Designing a minibinder for a Pseudomonas LuxR-family regulatory protein

The binder covers a largely helical surface of a LuxR-family regulatory protein from Pseudomonas, along with a neighbouring proline-rich loop. Aromatic and aliphatic side chains lie beside charged ones here, and the 70-residue minibinder meets them with two helices.

Target sequence: MLTPREFHALSLIARGCTDRDISALLCVSLSTSRKYREHLHTKLSLNKSAQLAIYYLEAFPIPDPTNKNQLTSTKLSDRELQIVQLFAQGLSDKEVARKLGISDLTVRKHRSNMQSKLATSNICGLLYEAVANGWLALPLGALAKTDNAADRATAAAVGQGQGRLLS

Starting binder sequence: QKREAYVRRNAEIYIDTLRSLLELYRASPGNEERRREIRELYEFVREQFERFVKKYGDPVKPFIEELLAQ

The predicted pose of the binder on its target:
């Protein structure tokens, strides 16, 4: 069970807040804010920061992204959209590289480019902004209008906590 | 100033979190364990938000009032 403070720290992590941000806002030492992050990884059995962000975003959906007037001023390339969708599914740089048939280095370069375009410094903020701009729908696959229950079960299994996320 | 932009973003986080908790509370009729959990989270975040407003209030007060009016 998450305590209210653990939950609040998770909300900050999901939005891309640094350990310094968390330290200042929760009035704890920098060491303590790092322990909150480590504790959340352990308690939720999630090894990656992206997984913490997805866990939060699925539990606390962002309001309708049509409120973001900057959608037309910032564009992700087709490759960047593919990569961010795979990151949202919990795939690592290596797993993304394998799925797309490109190198790990190329994936990291695309991630860095996306972070620059969205003015965010980490994968959590990247995923948050991608959802806020309407480039990702959560839970994954929910917007498809196929009457296929197997597709819905697959999307749910890829979602938070359904059978170990990929590393 | 970048500090003021940071403070505004955190006010948005507090308010969005409180609204999401209210929505989850409303979506959990008959689940008393979940409703109690949500209420505890809401009260904790609300208290942190009040401390935040007291510490940073005057420079961002119109922004906070605009967000609350939504």
């Amino acid at each position: 069970m998450l305590t209210p403070r653990e939950f609040h720290a998770l909300s900050l992590i999901a939005r891309g807040c640094t350990d310094r941000d968390i330290s200042a806002l929760l009035c704890v030492s920098l060491s303590t804010s790092r322990k909150y992050r480590e504790h959340l990884h352990t308690k939720l059995s999630l090894n990656k920061s992206a997984q913490l962000a997805i866990y939060y975003l699925e539990a606390f959906p962002i309001p309708d992204p049509t409120n973001k007037n900057q959608l037309t001023s910032t564009k992700l390339s087709d490759r960047e959209l593919q990569i961010v969708q795979l990151f949202a599914q919990g795939l690592s740089d290596k797993e993304v590289a394998r799925k797309l048939g490109i190198s790990d280095l190329t994936v990291r370069k695309h991630r860095s480019n996306m972070q620059s375009k969205l003015a965010t410094s980490n994968i959590c903020g990247l995923l948050y902004e991608a959802v806020a701009n309407g480039w990702l729908a959560l839970p994954l696959g929910a917007l498809a209008k196929t009457d296929n229950a197997a597709d819905r079960a697959t999307a749910a299994a890829v979602g938070q906590g359904q059978g170990r996320l990929l590393s | 100033q970048k500090r003021e932009a940071y403070v505004r973003r955190n006010a948005e986080i507090y308010i969005d979190t409180l609204r999401s908790l209210l929505e989850l509370y409303r979506a959990s009729p008959g689940n008393e364990e979940r409703r109690r959990e949500i209420r505890e989270l809401y009260e904790f975040v609300r208290e942190q938000f009040e401390r935040f407003v007291k510490k940073y209030g005057d420079p961002v007060k119109p922004f906070i009032e605009e967000l609350l009016a939504q």

Every structure and binding outcome described here is computed, and none is measured. Each candidate is made from the working design, the best so far, and compared with it. Mutations are always in the binder.

1. What follows from Y6K and V45N, when Y6 on helix 1 grazes target A24 and V45 on helix 2 rests against target H8? Prediction: The pair is predicted to impair binding severely and is dropped. No reliable binding position emerges. A polar asparagine may suit the packing at H8 poorly, though this candidate cannot separate the two mutations.

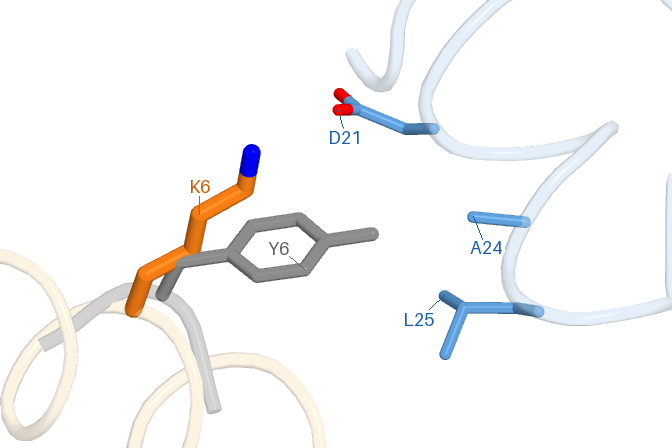
Y6K near target D21, A24 and L25, with the old side chain gray, the new one orange and target residues blue. Here and below, any dashes link polar atoms that lie close in one sampled model; only those that persist from model to model count as bonds in the text.

2. On helix 2, E33 brushes target M1 and L41 lies against target P4 and F7. How does E33D with L41R fare? Prediction: This is a far poorer predicted binder, so the starting design stays. The complex cannot be modelled with confidence. Placing a long, charged arginine against two nonpolar rings seems a likelier cause than shortening a peripheral acid.

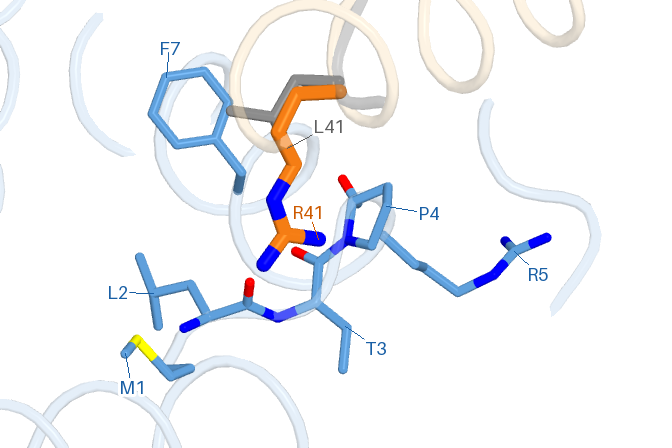
L41R with target residues including P4, R5 and F7.

3. E23 on helix 1 has no stable contact with the target. What does E23L do? Prediction: It is predicted to improve binding and enters the working design. L23 packs against target P61 and P63, and the binder shifts: its D16 and R19 also reach P63, while its S20 hydrogen-bonds to the P61 backbone. Leucine probably offers the proline rings a nonpolar partner that glutamate could not.

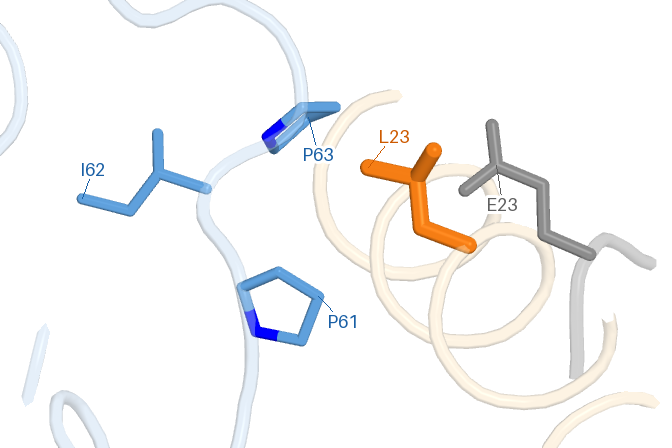
E23L beside target P61, I62 and P63.

4. What happens with E37H and F44H on helix 2, where E37 touches target M1 and F44 covers target P4, R5 and H8? Prediction: The candidate outperforms the working design in silico, and both mutations are kept. In a shifted pose, H37 contacts target M1 and L2 and hydrogen-bonds to the L2 backbone. H44 retains the phenylalanine's partners and adds a hydrogen bond to H8. Histidine's combination of a flat ring and polar nitrogens may help at either site.

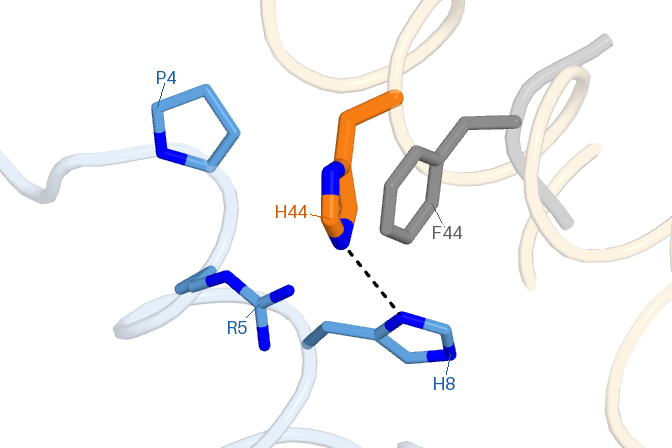
F44H with target P4, R5 and H8.

5. On helix 1, T17 touches target F7 and hydrogen-bonds to target R15, while A27 has no lasting contact. What is the effect of T17V with A27L? Prediction: They are predicted to weaken binding, and neither is retained. V17 meets target F7 and S11, and L27 finds no partner. Valine resembles threonine in shape but lacks its hydroxyl, so the lost polar interaction may be the cost.

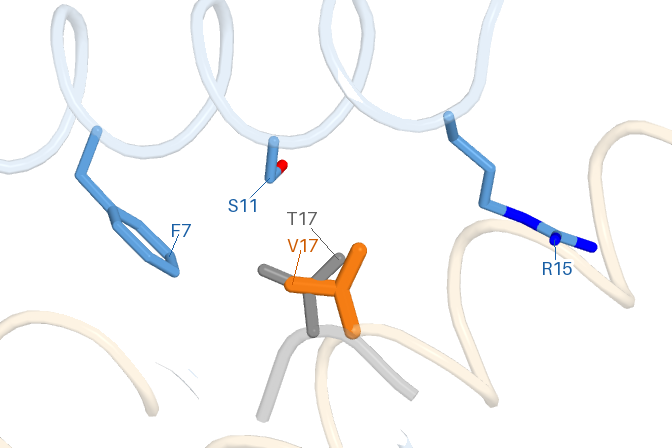
T17V among target F7, S11 and R15.

6. How do S20F and L23F affect helix 1, given that S20 bonds to the backbone of target P61 and L23 sits against target P61 and P63? Prediction: The candidate is predicted to bind far more weakly and is set aside. It has no dependable pose. Two aromatic rings may crowd the target loop, and phenylalanine cannot supply serine's hydrogen bond.

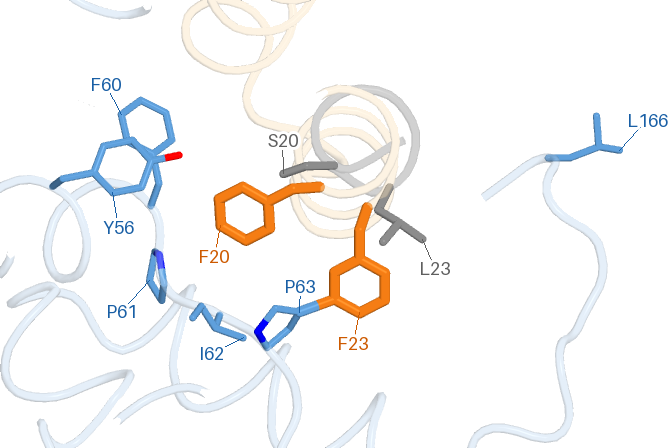
S20F and L23F near target residues including F60, P61 and P63.

7. R9 on helix 1 forms a salt bridge with target D21, whereas R35 on helix 2 has no regular target partner. What comes of R9A with R35E? Prediction: The result is a poorer predicted binder, and the working design stands. Neither new residue holds a target contact. Losing the salt bridge is a plausible cause, although the binder's more negative overall charge could also matter.

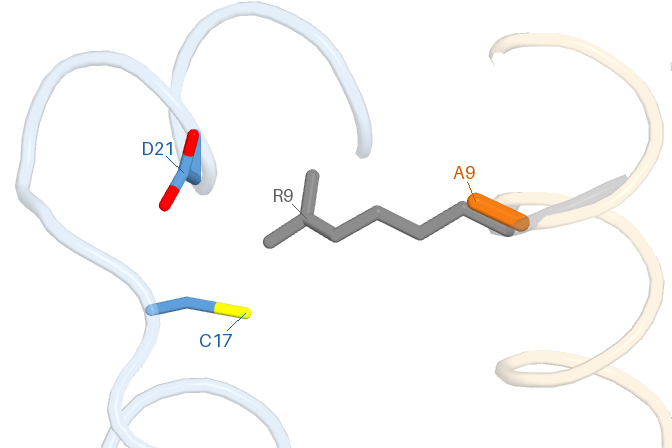
R9A with target C17 and D21.

8. What if S28Q, at a loop position without steady target contact, accompanies V45N, where the valine now touches target F7 and H8? Prediction: The pair underperforms badly in silico and is discarded. No convincing complex forms in the model. Two large losses now share V45N, which suggests that this patch prefers a nonpolar side chain, though the mutation has not been tested alone.

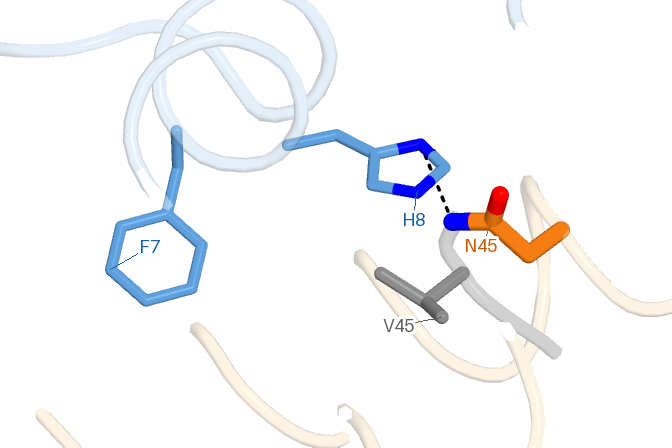
V45N beside target F7 and H8.

9. Binder Y6 only skims target A24, and binder S20 hydrogen-bonds to the target backbone at P61. How does Y6M with S20F compare? Prediction: It is predicted to weaken binding greatly, so neither mutation stays. The binder's placement is uncertain. S20F is the common factor with candidate 6, pointing to a need for a small hydrogen-bonding residue beside the loop.

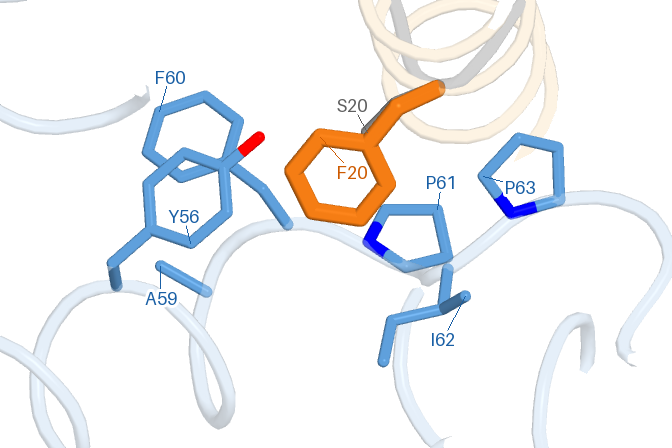
S20F with target residues including Y56, F60 and P61.

10. What do T17R and H44R do, when T17 contacts target F7 and R15, and H44 lies against target P4, R5 and H8 with a hydrogen bond to the last? Prediction: They make a much poorer predicted binder and are rejected. No trustworthy pose is found. Each new arginine would sit near a target arginine, so both repulsion and crowding are plausible.

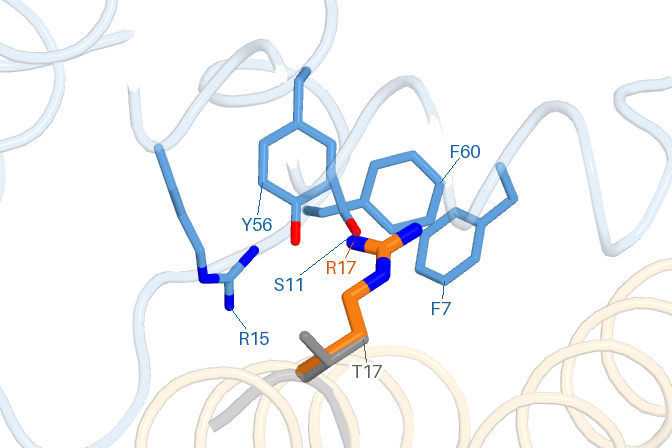
T17R near target residues including F7, S11 and R15.

11. D16 on helix 1 rests on target P63, and N31 in the binder's loop has no consistent target contact. What results from D16N with N31D? Prediction: The mutations are predicted to impair binding sharply and are not adopted. N16 still touches P63 and D31 remains unengaged, so the contacts do not explain the loss. Charge may contribute, since D16 pairs with target R15 in the starting design.

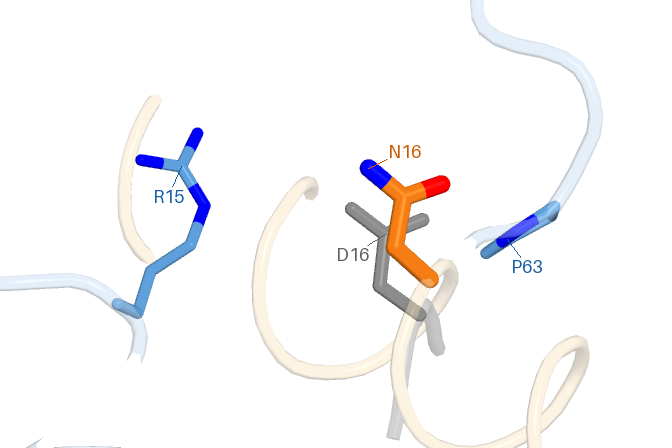
D16N with target R15 and P63.

12. Y14 on helix 1 packs against target H8 and L25 and hydrogen-bonds to the L25 backbone. How does Y14K fare alone? Prediction: This candidate is predicted to bind much more weakly, and tyrosine stays. K14 keeps only the packing with L25, the binder moves, and its D16 leaves target P63. Losing H8 probably matters, and a positive lysine may be an unsuitable neighbour for that histidine.

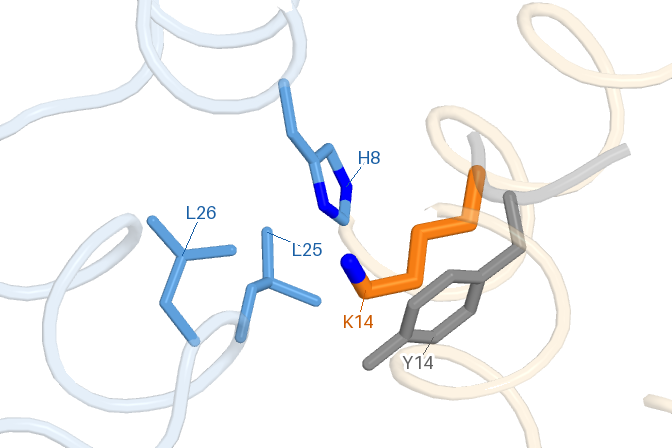
Y14K beside target H8, L25 and L26.

13. What about R26Q with H44L, where R26 on helix 1 lacks a stable contact and H44 touches target P4, R5 and H8? Prediction: The candidate underperforms by a wide margin in silico and is dropped. Its binding position is unresolved. Leucine lacks both the hydrogen-bonding ability of histidine and the flat ring shared with the original phenylalanine. Either could matter, but R26Q cannot be excluded.

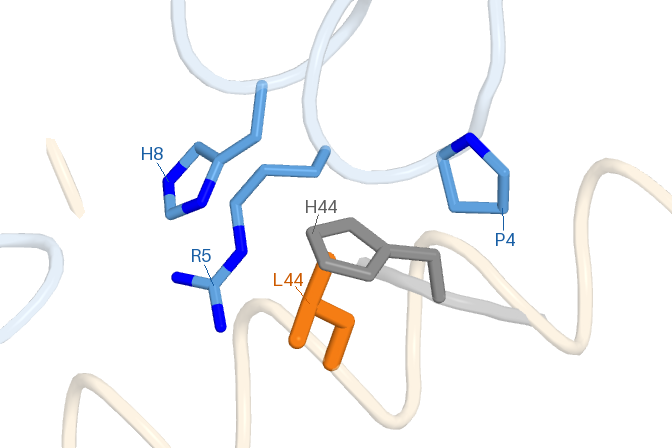
H44L with target P4, R5 and H8.

14. Binder D16 touches target P63, while R34 on helix 2 has no settled target partner. What is the outcome of D16E with R34M? Prediction: The pair is predicted to weaken binding and is not carried forward. Yet in the shifted pose E16 keeps P63, forms a salt bridge with target R15 and hydrogen-bonds to target Y128, while M34 grazes target M1. These contacts leave the loss unexplained, and show that extra interactions need not bring a better prediction.

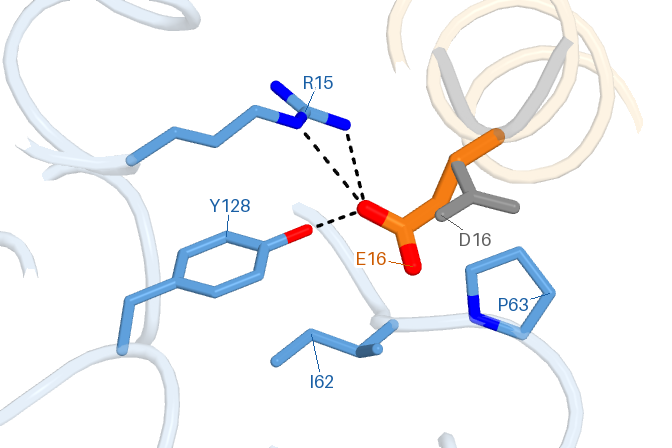
D16E among target R15, I62, P63 and Y128.

15. How does helix 1 respond to S20Y and R26M, given the bond from S20 to the target's P61 backbone and no persistent contact at R26? Prediction: A far poorer predicted binder results, leaving the working design unchanged. It cannot be placed reliably. Tyrosine has a hydroxyl, but carries it beyond a large ring, probably too far out to stand in for serine's.

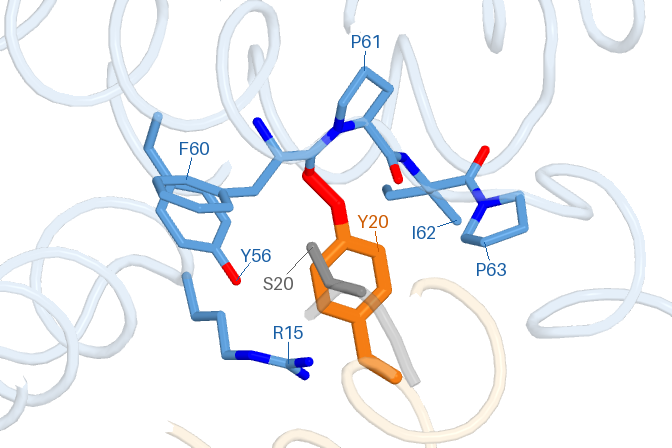
S20Y near target residues including Y56, F60 and P61.

16. Binder D16 and S20 both meet the target loop, at P63 and the P61 backbone respectively. What follows from D16R with S20V? Prediction: They are predicted to impair binding greatly, and both are discarded. No well-defined pose emerges. Valine removes the hydroxyl and adds a branch close to the loop, while arginine may repel target R15. Either change could be responsible.

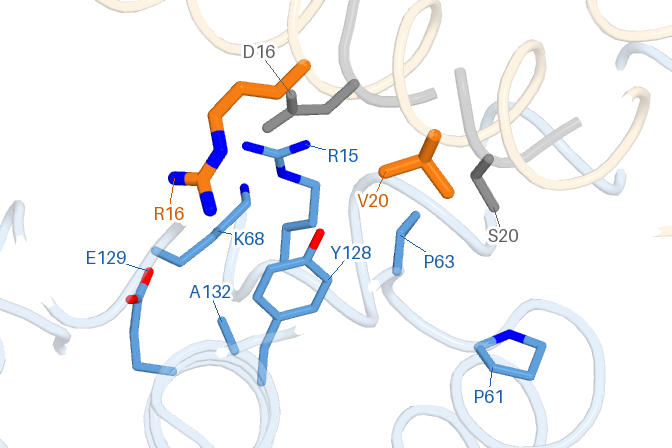
D16R and S20V with target residues including R15, P61 and P63.

17. What do N10L and Y14E bring to helix 1, where N10 touches target L25, and Y14 contacts target H8 and L25 and bonds to the latter's backbone? Prediction: Together they are predicted to strengthen binding, and both join the working design. L10 packs against target D21 and L25, while E14 touches H8 and L25 and hydrogen-bonds to H8. As the binder shifts, its Y6 packs against and bonds to D21, and its I13 reaches target C17. Binder H37 loses its M1 contact and L2 bond, and H44 its bond to H8. Better nonpolar cover for L25, a new acceptor for H8, or both may outweigh those losses.

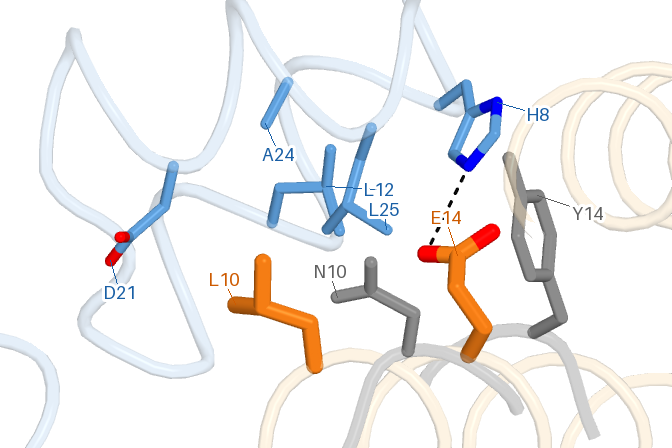
Y14E and N10L beside target residues including H8, D21 and L25.

18. Binder Y6 now touches and hydrogen-bonds to target D21, and L22 on helix 1 has no steady contact. How does Y6K with L22R fare? Prediction: The candidate is predicted to bind more tightly and becomes the working design. K6 forms a salt bridge with D21, R22 brushes target L166 and S167, and a shift restores the bond from binder H44 to target H8. The charge pair is a likely contributor, though it is not isolated. The loss with Y6K in candidate 1 may therefore reflect V45N or the different surroundings.

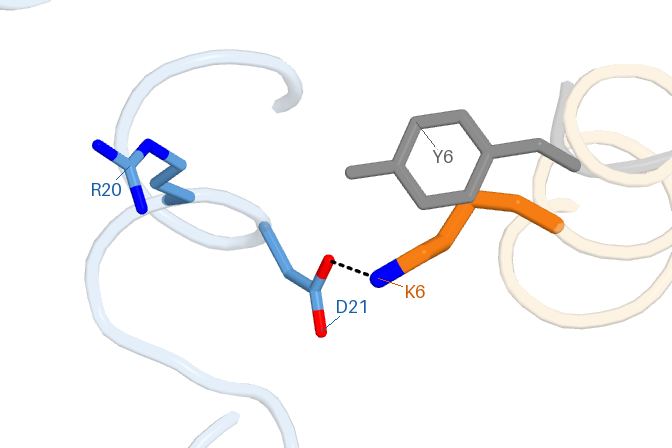
Y6K with target R20 and D21.

19. What happens with L21H and L41G, when L21 on helix 1 lies against target F7 and F60, and L41 on helix 2 against target P4 and F7? Prediction: Predicted binding is about unchanged, so the working design is retained. H21 keeps only F60, and G41 has no stable contact. The binder moves: D16 and R19 leave target P63, T17 trades target F7 for a hydrogen bond to target R15, L24 reaches P63, and R34 bonds to the backbone of target A59. These gains may offset the lost packing. Since glycine is tolerated here, candidate 2 may suffer more from adding arginine than from losing leucine.

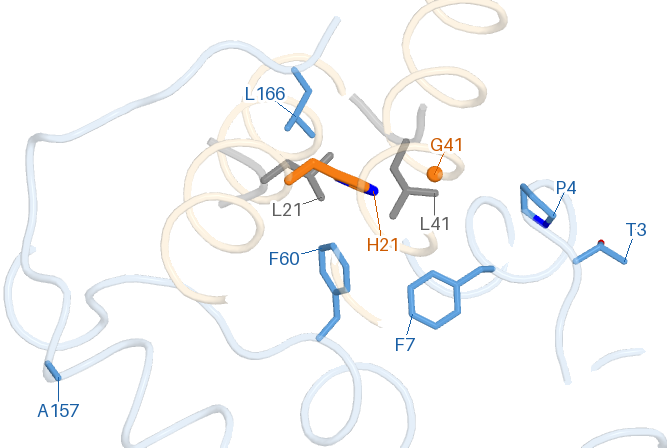
L21H and L41G near target residues including P4, F7 and F60.

The best design overall is candidate 18, a far better predicted binder than the start, with a confidently modelled interface. It carries Y6K, N10L, Y14E, L22R, E23L, E37H and F44H.

Final binder sequence: QKREAKVRRLAEIEIDTLRSLRLLYRASPGNEERRRHIRELYEHVREQFERFVKKYGDPVKPFIEELLAQ

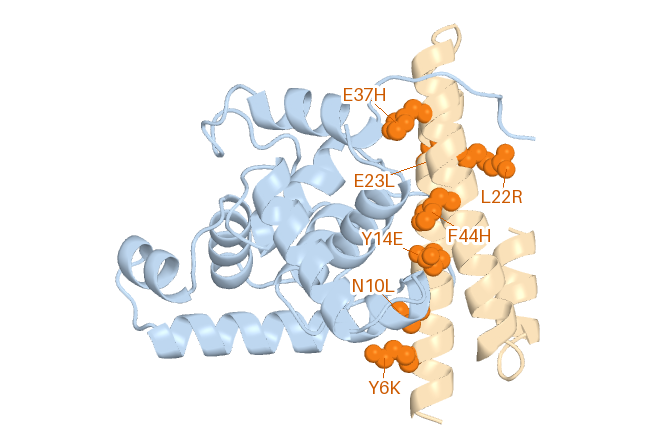
The whole final complex, with the target pale blue, the binder pale orange and side chains that differ from the start as orange spheres.

Along binder helix 1, the predictions favor a positive residue at position 6 for target D21, a leucine at 10 for target L25, and a residue at 14 that engages target H8, as glutamate does. Binder D16 pairs with target R15, while T17 and L21 cover target F7. At the target's F60, P61 and P63, the favored arrangement is a small hydrogen-bond donor at binder position 20 with leucines at 23 and 24. E23L is the only predicted gain traced to a single mutation.

On helix 2, the predictions favor a ring that can hydrogen-bond at position 44 and a compact nonpolar residue at 45, both against target H8. In the final model, binder E33, R36, H37 and R39 also hydrogen-bond to the backbone near the target's C-terminus, although no candidate isolates the value of those bonds.

The clearest substitution to avoid is lysine at binder position 14. Paired mutations also argue against aromatic or branched residues at 20, asparagine at 45, leucine at 44, arginine at 17, 41 or 44, and replacing D16, with smaller predicted losses accompanying R9A and T17V. Overall, the predictions favor nonpolar packing on this target's rings, with polar side chains sized to reach their partners without crowding them.